# Mutating an antibody Fv against hydroxymyristoyl-ACP dehydratase

The target is hydroxymyristoyl-ACP dehydratase from Oceanospirillales.

Target sequence: MKLPRVIRSHYQSHQAELELELPPELLWFEGHFPGHPVLPGVVQIHWALHFATSGLGVAGQFLALERVKFQQLVLPGSRLHLQLEHLADAGQLLFHYRNDEGSVASGRIDLGPAP

Starting heavy chain (HC) and light chain (LC), each numbered sequentially: VH: QVQLVQSGAEVKKPGSSVKVSCKASGGIIILYLISWVRQAPGQGLEWMGWINSLLGGKNYAQKFQGRVIITADESSNTAYMELNSLKSEDTAVYYCAKRPLAGDNGDDEDYPFVNIIWGQGTMVTVSS VL: DIVLTQTPLSLPVSLGDQASISCRSSQSVLDSNGNNNLHWYLQKPGQSPKLLIYKVSNRASGVPDRFSGSGSGTDFTLKISRVEAEDLGVYFCSQELRGNIYTFGAGTKLELK

Co-folded model of the target and the binder:
Amino acid sequence: MKLPRVIRSHYQSHQAELELELPPELLWFEGHFPGHPVLPGVVQIHWALHFATSGLGVAGQFLALERVKFQQLVLPGSRLHLQLEHLADAGQLLFHYRNDEGSVASGRIDLGPAP
Amino acid sequence: QVQLVQSGAEVKKPGSSVKVSCKASGGIIILYLISWVRQAPGQGLEWMGWINSLLGGKNYAQKFQGRVIITADESSNTAYMELNSLKSEDTAVYYCAKRPLAGDNGDDEDYPFVNIIWGQGTMVTVSS
Amino acid sequence: DIVLTQTPLSLPVSLGDQASISCRSSQSVLDSNGNNNLHWYLQKPGQSPKLLIYKVSNRASGVPDRFSGSGSGTDFTLKISRVEAEDLGVYFCSQELRGNIYTFGAGTKLELK
Repeated sequence: MKLPRVIRSHYQSHQAELELELPPELLWFEGHFPGHPVLPGVVQIHWALHFATSGLGVAGQFLALERVKFQQLVLPGSRLHLQLEHLADAGQLLFHYRNDEGSVASGRIDLGPAP
Repeated sequence: QVQLVQSGAEVKKPGSSVKVSCKASGGIIILYLISWVRQAPGQGLEWMGWINSLLGGKNYAQKFQGRVIITADESSNTAYMELNSLKSEDTAVYYCAKRPLAGDNGDDEDYPFVNIIWGQGTMVTVSS
Repeated sequence: DIVLTQTPLSLPVSLGDQASISCRSSQSVLDSNGNNNLHWYLQKPGQSPKLLIYKVSNRASGVPDRFSGSGSGTDFTLKISRVEAEDLGVYFCSQELRGNIYTFGAGTKLELK
């Protein structure tokens, strides 16, 4: 299991909001780290790209990260709200993960031409 | 602690191909931005390209575009660099290098983004 | 494309000398966060490069304070206040651009007279 469970989603032409649940069975909790399972930051970026591709029709190849911040550890069983915004003219995808305690992770993903 | 271990030295003929492997231990290679850099004898460093398999990103230096293929395999935890149509000028030590892709310090000024872990290097000799 | 030009290419020294190595960039190395992503590496024979200085002036972990970096605009300098035997080798400047593109200087060989 490599993707979170989607509880709710709302897609618009350039924006999306998703409510996600992270089952303890997610592959990404194995070995990261023994005794202290934590979701890798790059997996959060991967999920943002995945949902943007599948739900907003964002095309383009990952090129770089800008202004990425990780403000809370993400544990098994967590619930996350994910906000996405596609800035097509800039070739960027903005992502913001939140929970009841506030901001979890945020940043910008630079996209190049589609392969 | 992550370590990168590369395949052994190779001797190749002009016109053939070489595929150098870079195996991660103590980490998960598809999470990383893996760069390939080479160094000809007595010369400087030359960046060839990078891959991040999880995010589906790769980029090749223009000089190597069309000759280089960089891949990563999750099941073997190994990255690869394949260089085709070899010439004597391709004689070099080839390095893989890992950079943290996303910092855990929560700041754009994060020092770990520049802290690179290098493989030991793989000598490739191209001779007739 | 950014070109990094190092001078000198060879720097013969005696132990205890001061040493100074220049790196000039053909374009600004400023990123969108206002950082100059200009770094210095030391490579000893038969070894992979080791990070020495990052973002112009910050010493990497375990690097002695006899190493210092400075610079502004497109001109950057690495200084060694008193050269020791373990400092001998080839010094490279490097920079990283948006899209994770790397360029390197040609290197400066620090060697005994």

All structures and binding outcomes here are computed predictions, not measurements.

## HC leucine 31 to glutamate, HC aspartate 104 to tyrosine, LC glycine 99 to histidine

Predicted binding is improved, and this mutant replaces the starting design as the baseline. HC Asp104 only grazes target Phe70, whereas tyrosine packs against target Gly41, Ile45, Leu65 and Phe70 and hydrogen-bonds to the Val42 backbone. HC Glu31 keeps leucine's contact with target Val42 but loses Trp28 and Pro40, while LC His99 settles against target Leu63.

The antibody shifts, and LC Arg98 loses its salt bridge to target Asp110. Covering a nonpolar patch with an aromatic ring plausibly helps, although the mutations are not tested separately.

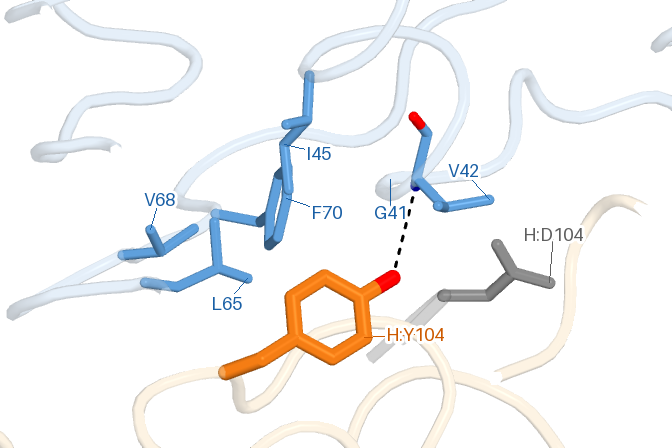
HC aspartate 104 to tyrosine near target Val42, Ile45, Leu65 and Phe70 (blue), with the old side chain (gray) overlaid on the pose of the new (orange). Throughout, dashed lines are the polar contacts of just the one model drawn; the text goes by what most predictions agree on, which may be fewer bonds.

## HC glutamate 31 to serine, HC leucine 54 to serine, LC serine 32 to phenylalanine

Predicted binding is sharply reduced, so the baseline stays. There, HC Leu54 lies against target Trp28, Val42, Val43 and His46, HC Glu31 touches target Val42, and LC Ser32 hydrogen-bonds to the target Arg67 backbone. Small serines may give up packing, and phenylalanine lacks a hydroxyl, but the mutant cannot be placed reliably enough to check either idea.

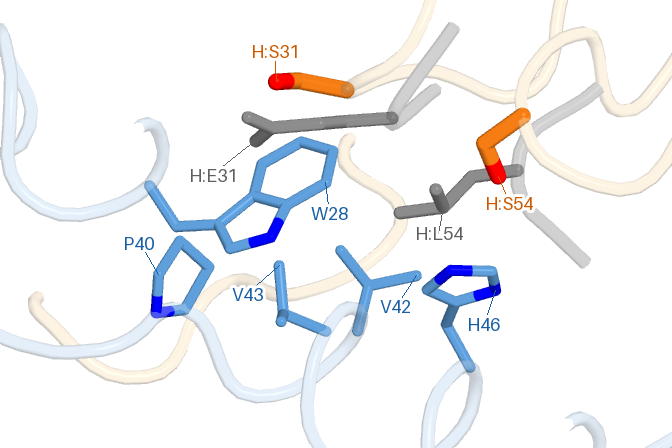
HC leucine 54 to serine and glutamate 31 to serine, overlaid on the baseline pose near target Trp28, Val42 and His46.

## HC leucine 54 to asparagine, HC asparagine 59 to tyrosine, HC aspartate 107 to alanine

This mutant has greatly reduced predicted binding and is discarded. Its placement is uncertain, leaving its contacts unknown. In the baseline, HC Asn59 skims target Leu63, and HC Asp107 skims target His32, Pro40 and Gly41. The more engaged HC Leu54 is a likelier source of the loss, since asparagine brings a polar amide to a largely nonpolar patch.

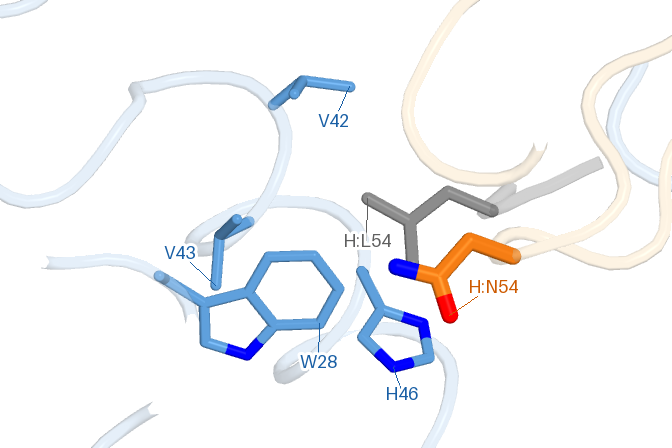
HC leucine 54 to asparagine, overlaid on the baseline pose near target Trp28, Val42, Val43 and His46.

## HC glycine 57 to valine, HC glycine 106 to proline, HC phenylalanine 113 to aspartate

Again predicted binding is strongly reduced, no dependable pose emerges, and the baseline stands. HC Gly57 brushes target Gln61 and Phe62, and HC Gly106 brushes target Phe70. Replacing glycines may crowd the interface or restrict loop shape. Aspartate is also a poor substitute for the ring of HC Phe113, which rests on target Phe33.

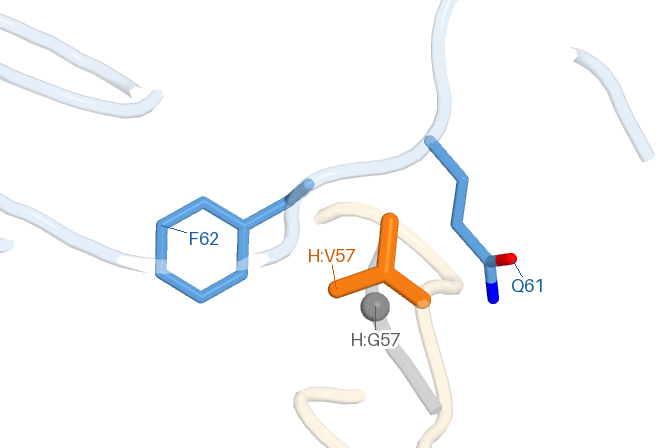
HC glycine 57 to valine, overlaid on the baseline pose beside target Gln61 and Phe62.

## HC asparagine 52 to valine, HC leucine 101 to valine

Together these mutations improve predicted binding, and both join the baseline. HC position 52 trades a glancing contact with target Val42 for one with Phe62. HC Val101 packs against target Val42, where leucine reaches Phe62 and Leu65.

As the antibody repositions, HC Glu31 hydrogen-bonds to target His32, HC Ala102 meets target Phe70, and HC Gly103 forms a backbone hydrogen bond with target Gly41. HC Tyr104 leaves target Leu65 and Phe70. The benefit may come from this reseating more than from either valine's own contacts.

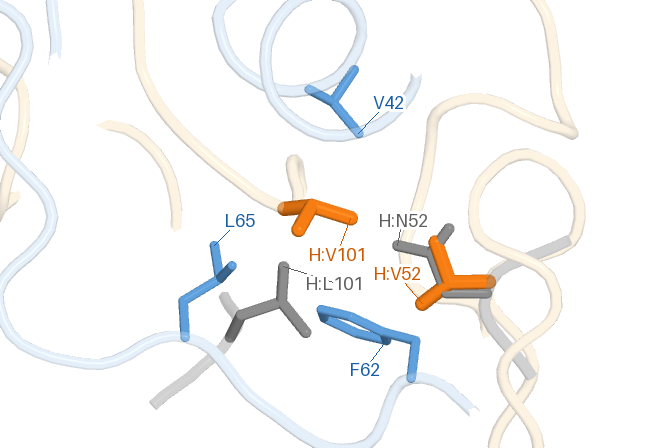
HC leucine 101 to valine and asparagine 52 to valine near target Val42, Phe62 and Leu65, with the old binder overlaid on the new pose.

## LC asparagine 37 to arginine, LC leucine 97 to valine

Predicted binding is improved, and the pair is carried forward. Neither position holds a consistent target contact before or after, so direct contacts do not explain the gain. Elsewhere, LC Ser32 gains a hydrogen bond to target Glu66 and LC His99 packs against target Asp110, suggesting an indirect effect on the LC loops.

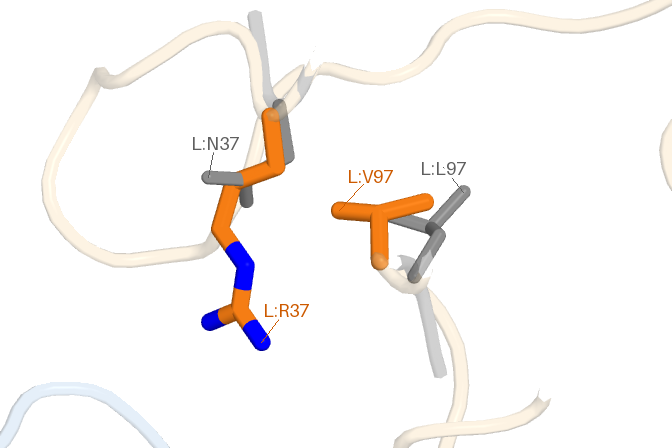
LC asparagine 37 to arginine and leucine 97 to valine, with no target residue near enough to draw.

## HC glycine 57 to glutamate, LC asparagine 100 to tryptophan

The pair greatly reduces predicted binding and is dropped. HC Glu57 gains packing and a hydrogen bond to the backbone at target Phe62. LC Trp100 contacts target Phe62 and Leu65 but gives up asparagine's hydrogen bond to the Leu63 backbone. Meanwhile HC Trp50, Val52 and Leu55 lose target Leu63, Phe62 and Leu49, respectively. The added bulk appears to displace established packing.

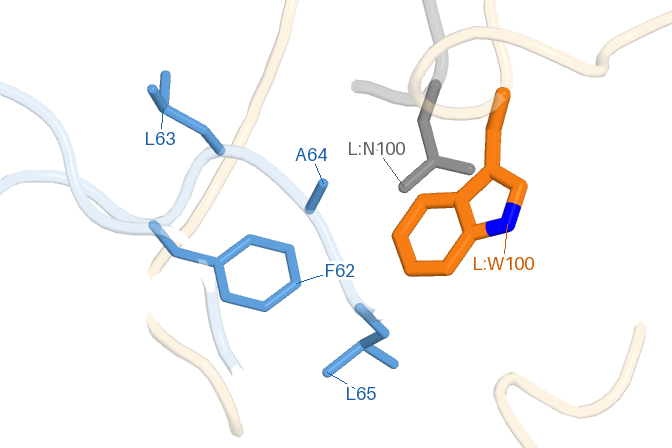
LC asparagine 100 to tryptophan beside target Phe62, Leu63, Ala64 and Leu65.

## HC leucine 54 to valine, HC glycine 57 to leucine, HC alanine 102 to threonine

Predicted binding is much reduced, leaving the baseline in place. The shorter HC Val54 retains target Trp28 and His46 but misses Val42. HC Thr102 merely skims target Ile45 and Phe70, where alanine packs against Gly41 and Phe70. HC Leu57 reaches target Phe62 while HC Trp50 and Val52 lose it, which suggests competition for the same surface.

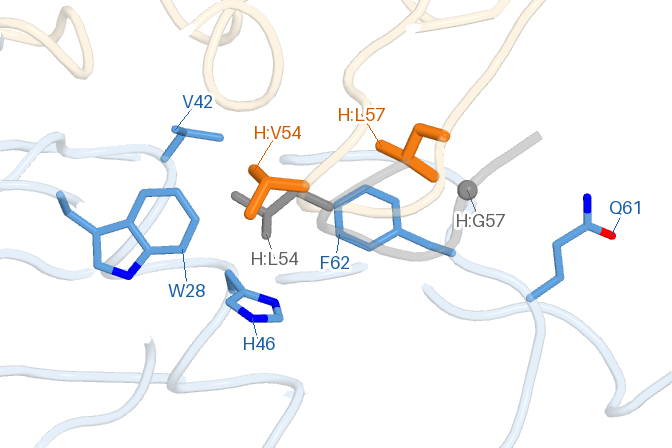
HC leucine 54 to valine and glycine 57 to leucine near target Trp28, Val42, His46 and Phe62.

## HC glycine 103 to proline, LC arginine 98 to lysine

Predicted binding is essentially unchanged, and the baseline is kept. HC Pro103, which has no backbone NH, loses the hydrogen bond with target Gly41 but packs against Phe70, perhaps an even trade. Neither arginine nor lysine at LC position 98 engages the target steadily.

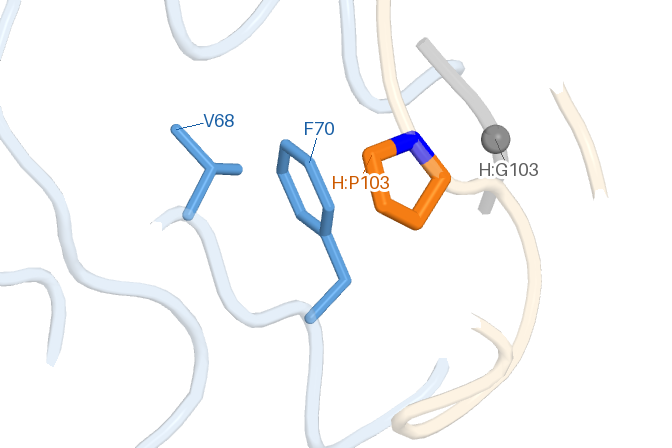
HC glycine 103 to proline near target Val68 and Phe70.

## LC asparagine 33 to aspartate, LC histidine 99 to tyrosine

With predicted binding about the same, neither mutation is adopted. LC Asp33 replaces hydrogen bonds to the target Arg67 and Val68 backbone with a salt bridge to Lys69. LC Tyr99 preserves packing against target Leu63 and Asp110 but loses histidine's hydrogen bond to the latter. The new charge pair may offset these losses.

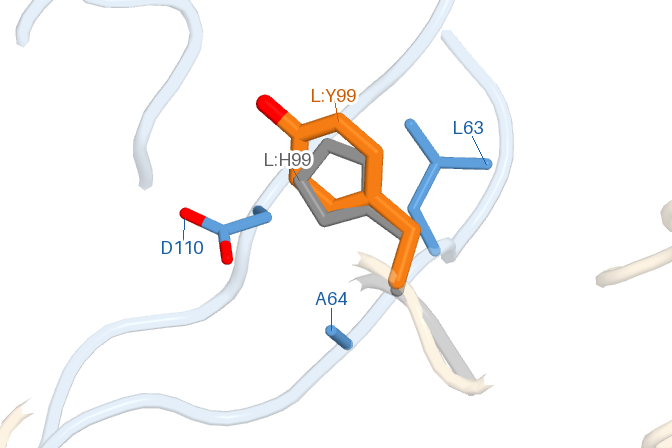
LC histidine 99 to tyrosine beside target Leu63, Ala64 and Asp110.

## HC tryptophan 50 to leucine, HC leucine 54 to glutamate, HC tyrosine 104 to tryptophan

Here predicted binding is severely reduced, and the mutant is set aside. HC Leu50 scarcely reaches target Phe62, where tryptophan covers Phe62 and Leu63. The charged HC Glu54 holds no lasting contact. In the baseline, HC Tyr104 now hydrogen-bonds to target His32 and packs against His32, Phe33, Val38, Leu39 and Pro40; tryptophan instead sits on target Phe70 and Leu73. The antibody shifts and HC Leu55 loses target Val42 and Ile45, so the damage is probably distributed.

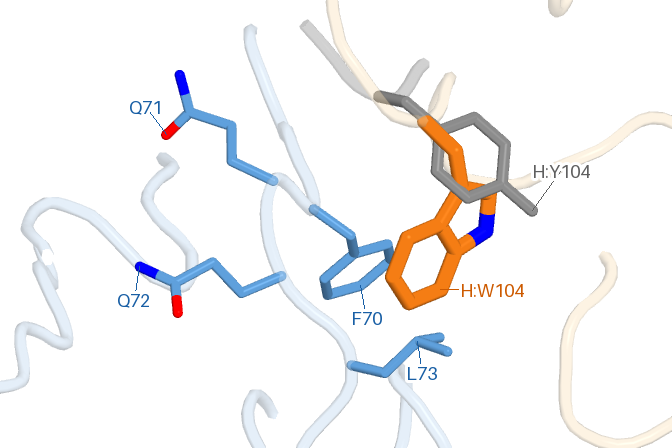
HC tyrosine 104 to tryptophan near target Phe70 and Leu73, with the old binder overlaid on the new pose.

## HC glycine 103 to serine, HC tyrosine 111 to histidine

These mutations leave predicted binding roughly unchanged and are not retained. HC Ser103 grazes target Phe70 and lacks the backbone hydrogen bond with Gly41, which again appears dispensable. HC position 111 has no consistent target contact with either ring.

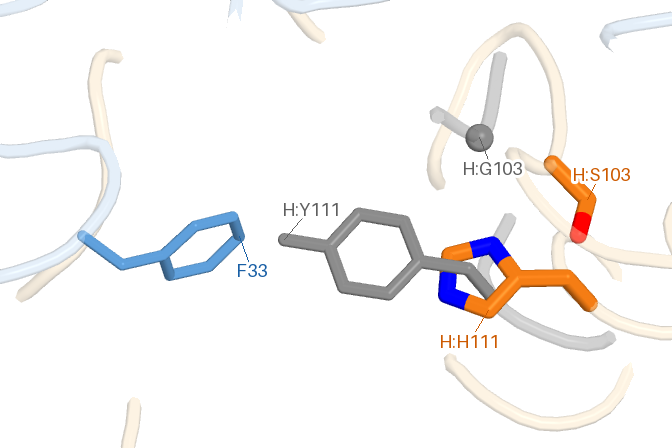
HC glycine 103 to serine and tyrosine 111 to histidine, shown with target Phe33.

## HC glutamate 31 to methionine, HC asparagine 115 to phenylalanine

Predicted binding holds about level, so the baseline remains. HC Met31 keeps target Trp28 and Val42 and exchanges the His32 hydrogen bond for packing against Pro40. HC Tyr104 also loses its hydrogen bond to target His32. Nonpolar contact from methionine may compensate. HC position 115 makes no steady contact in either form.

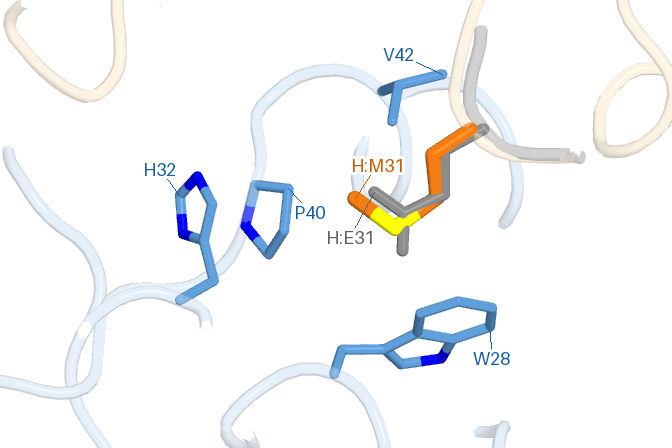
HC glutamate 31 to methionine among target Trp28, His32, Pro40 and Val42.

## HC valine 52 to threonine, HC asparagine 105 to leucine

Predicted binding is reduced, and the baseline is retained. HC Thr52 still contacts target Phe62. HC Leu105 still lies along target Gln71, Gln72 and Leu73, but its side chain cannot reproduce asparagine's hydrogen bond to the Gln72 backbone. HC Leu54 also trades target Trp28 and its backbone hydrogen bond to His46 for packing against Ile45 and Leu49. Either disturbance could contribute.

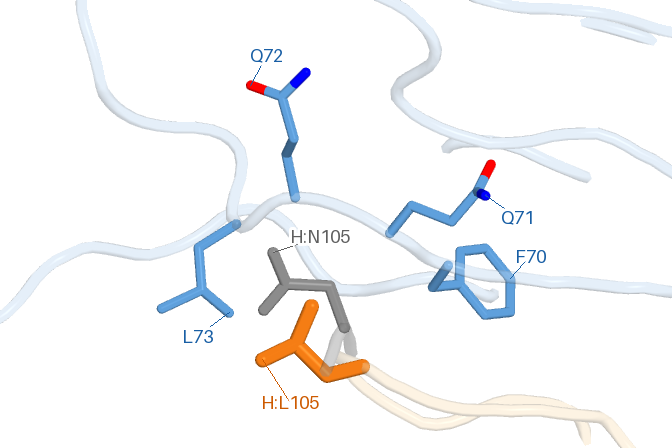
HC asparagine 105 to leucine beside target Phe70, Gln71, Gln72 and Leu73.

## The final design and what the target favors

The best design carries HC Glu31, Val52, Val101 and Tyr104 with LC Arg37, Val97 and His99. Its predicted binding is greatly improved over the start, and its interface is modelled with confidence.

Final sequence: VH: QVQLVQSGAEVKKPGSSVKVSCKASGGIIIEYLISWVRQAPGQGLEWMGWIVSLLGGKNYAQKFQGRVIITADESSNTAYMELNSLKSEDTAVYYCAKRPVAGYNGDDEDYPFVNIIWGQGTMVTVSS VL: DIVLTQTPLSLPVSLGDQASISCRSSQSVLDSNGNNRLHWYLQKPGQSPKLLIYKVSNRASGVPDRFSGSGSGTDFTLKISRVEAEDLGVYFCSQEVRHNIYTFGAGTKLELK

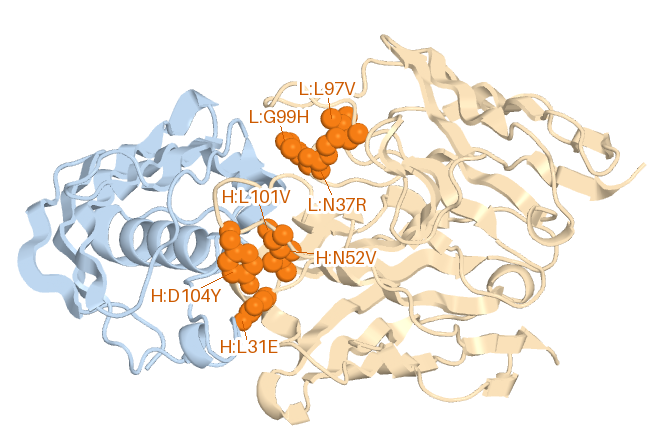
The final complex, with the target pale blue, the binder pale orange and side chains that differ from the start as orange spheres.

The predictions favor a hydrophobic center: HC Trp50 and Val52 against target Phe62, and HC Leu54 and Leu55 across target Trp28, Val42, Ile45, His46 and Leu49. Beside it, they favor an aromatic HC Tyr104 against target His32, Phe33 and Val38 to Pro40, with compact HC Val101 and Ala102. Small polar side chains suit the target's accessible backbone, with HC Asn105 bonding to Gln72, LC Ser32 and Asn33 to Arg67, and LC Asn100 to Leu63. HC positions 31 and 103 and LC positions 33 and 99 tolerate some variation.

The predictions argue against shorter or polar residues at HC position 54, bulk in place of HC Gly57, and hydrophobic replacements for HC Asn105 or LC Asn100. Because each was tested alongside other mutations, these preferences remain inferences.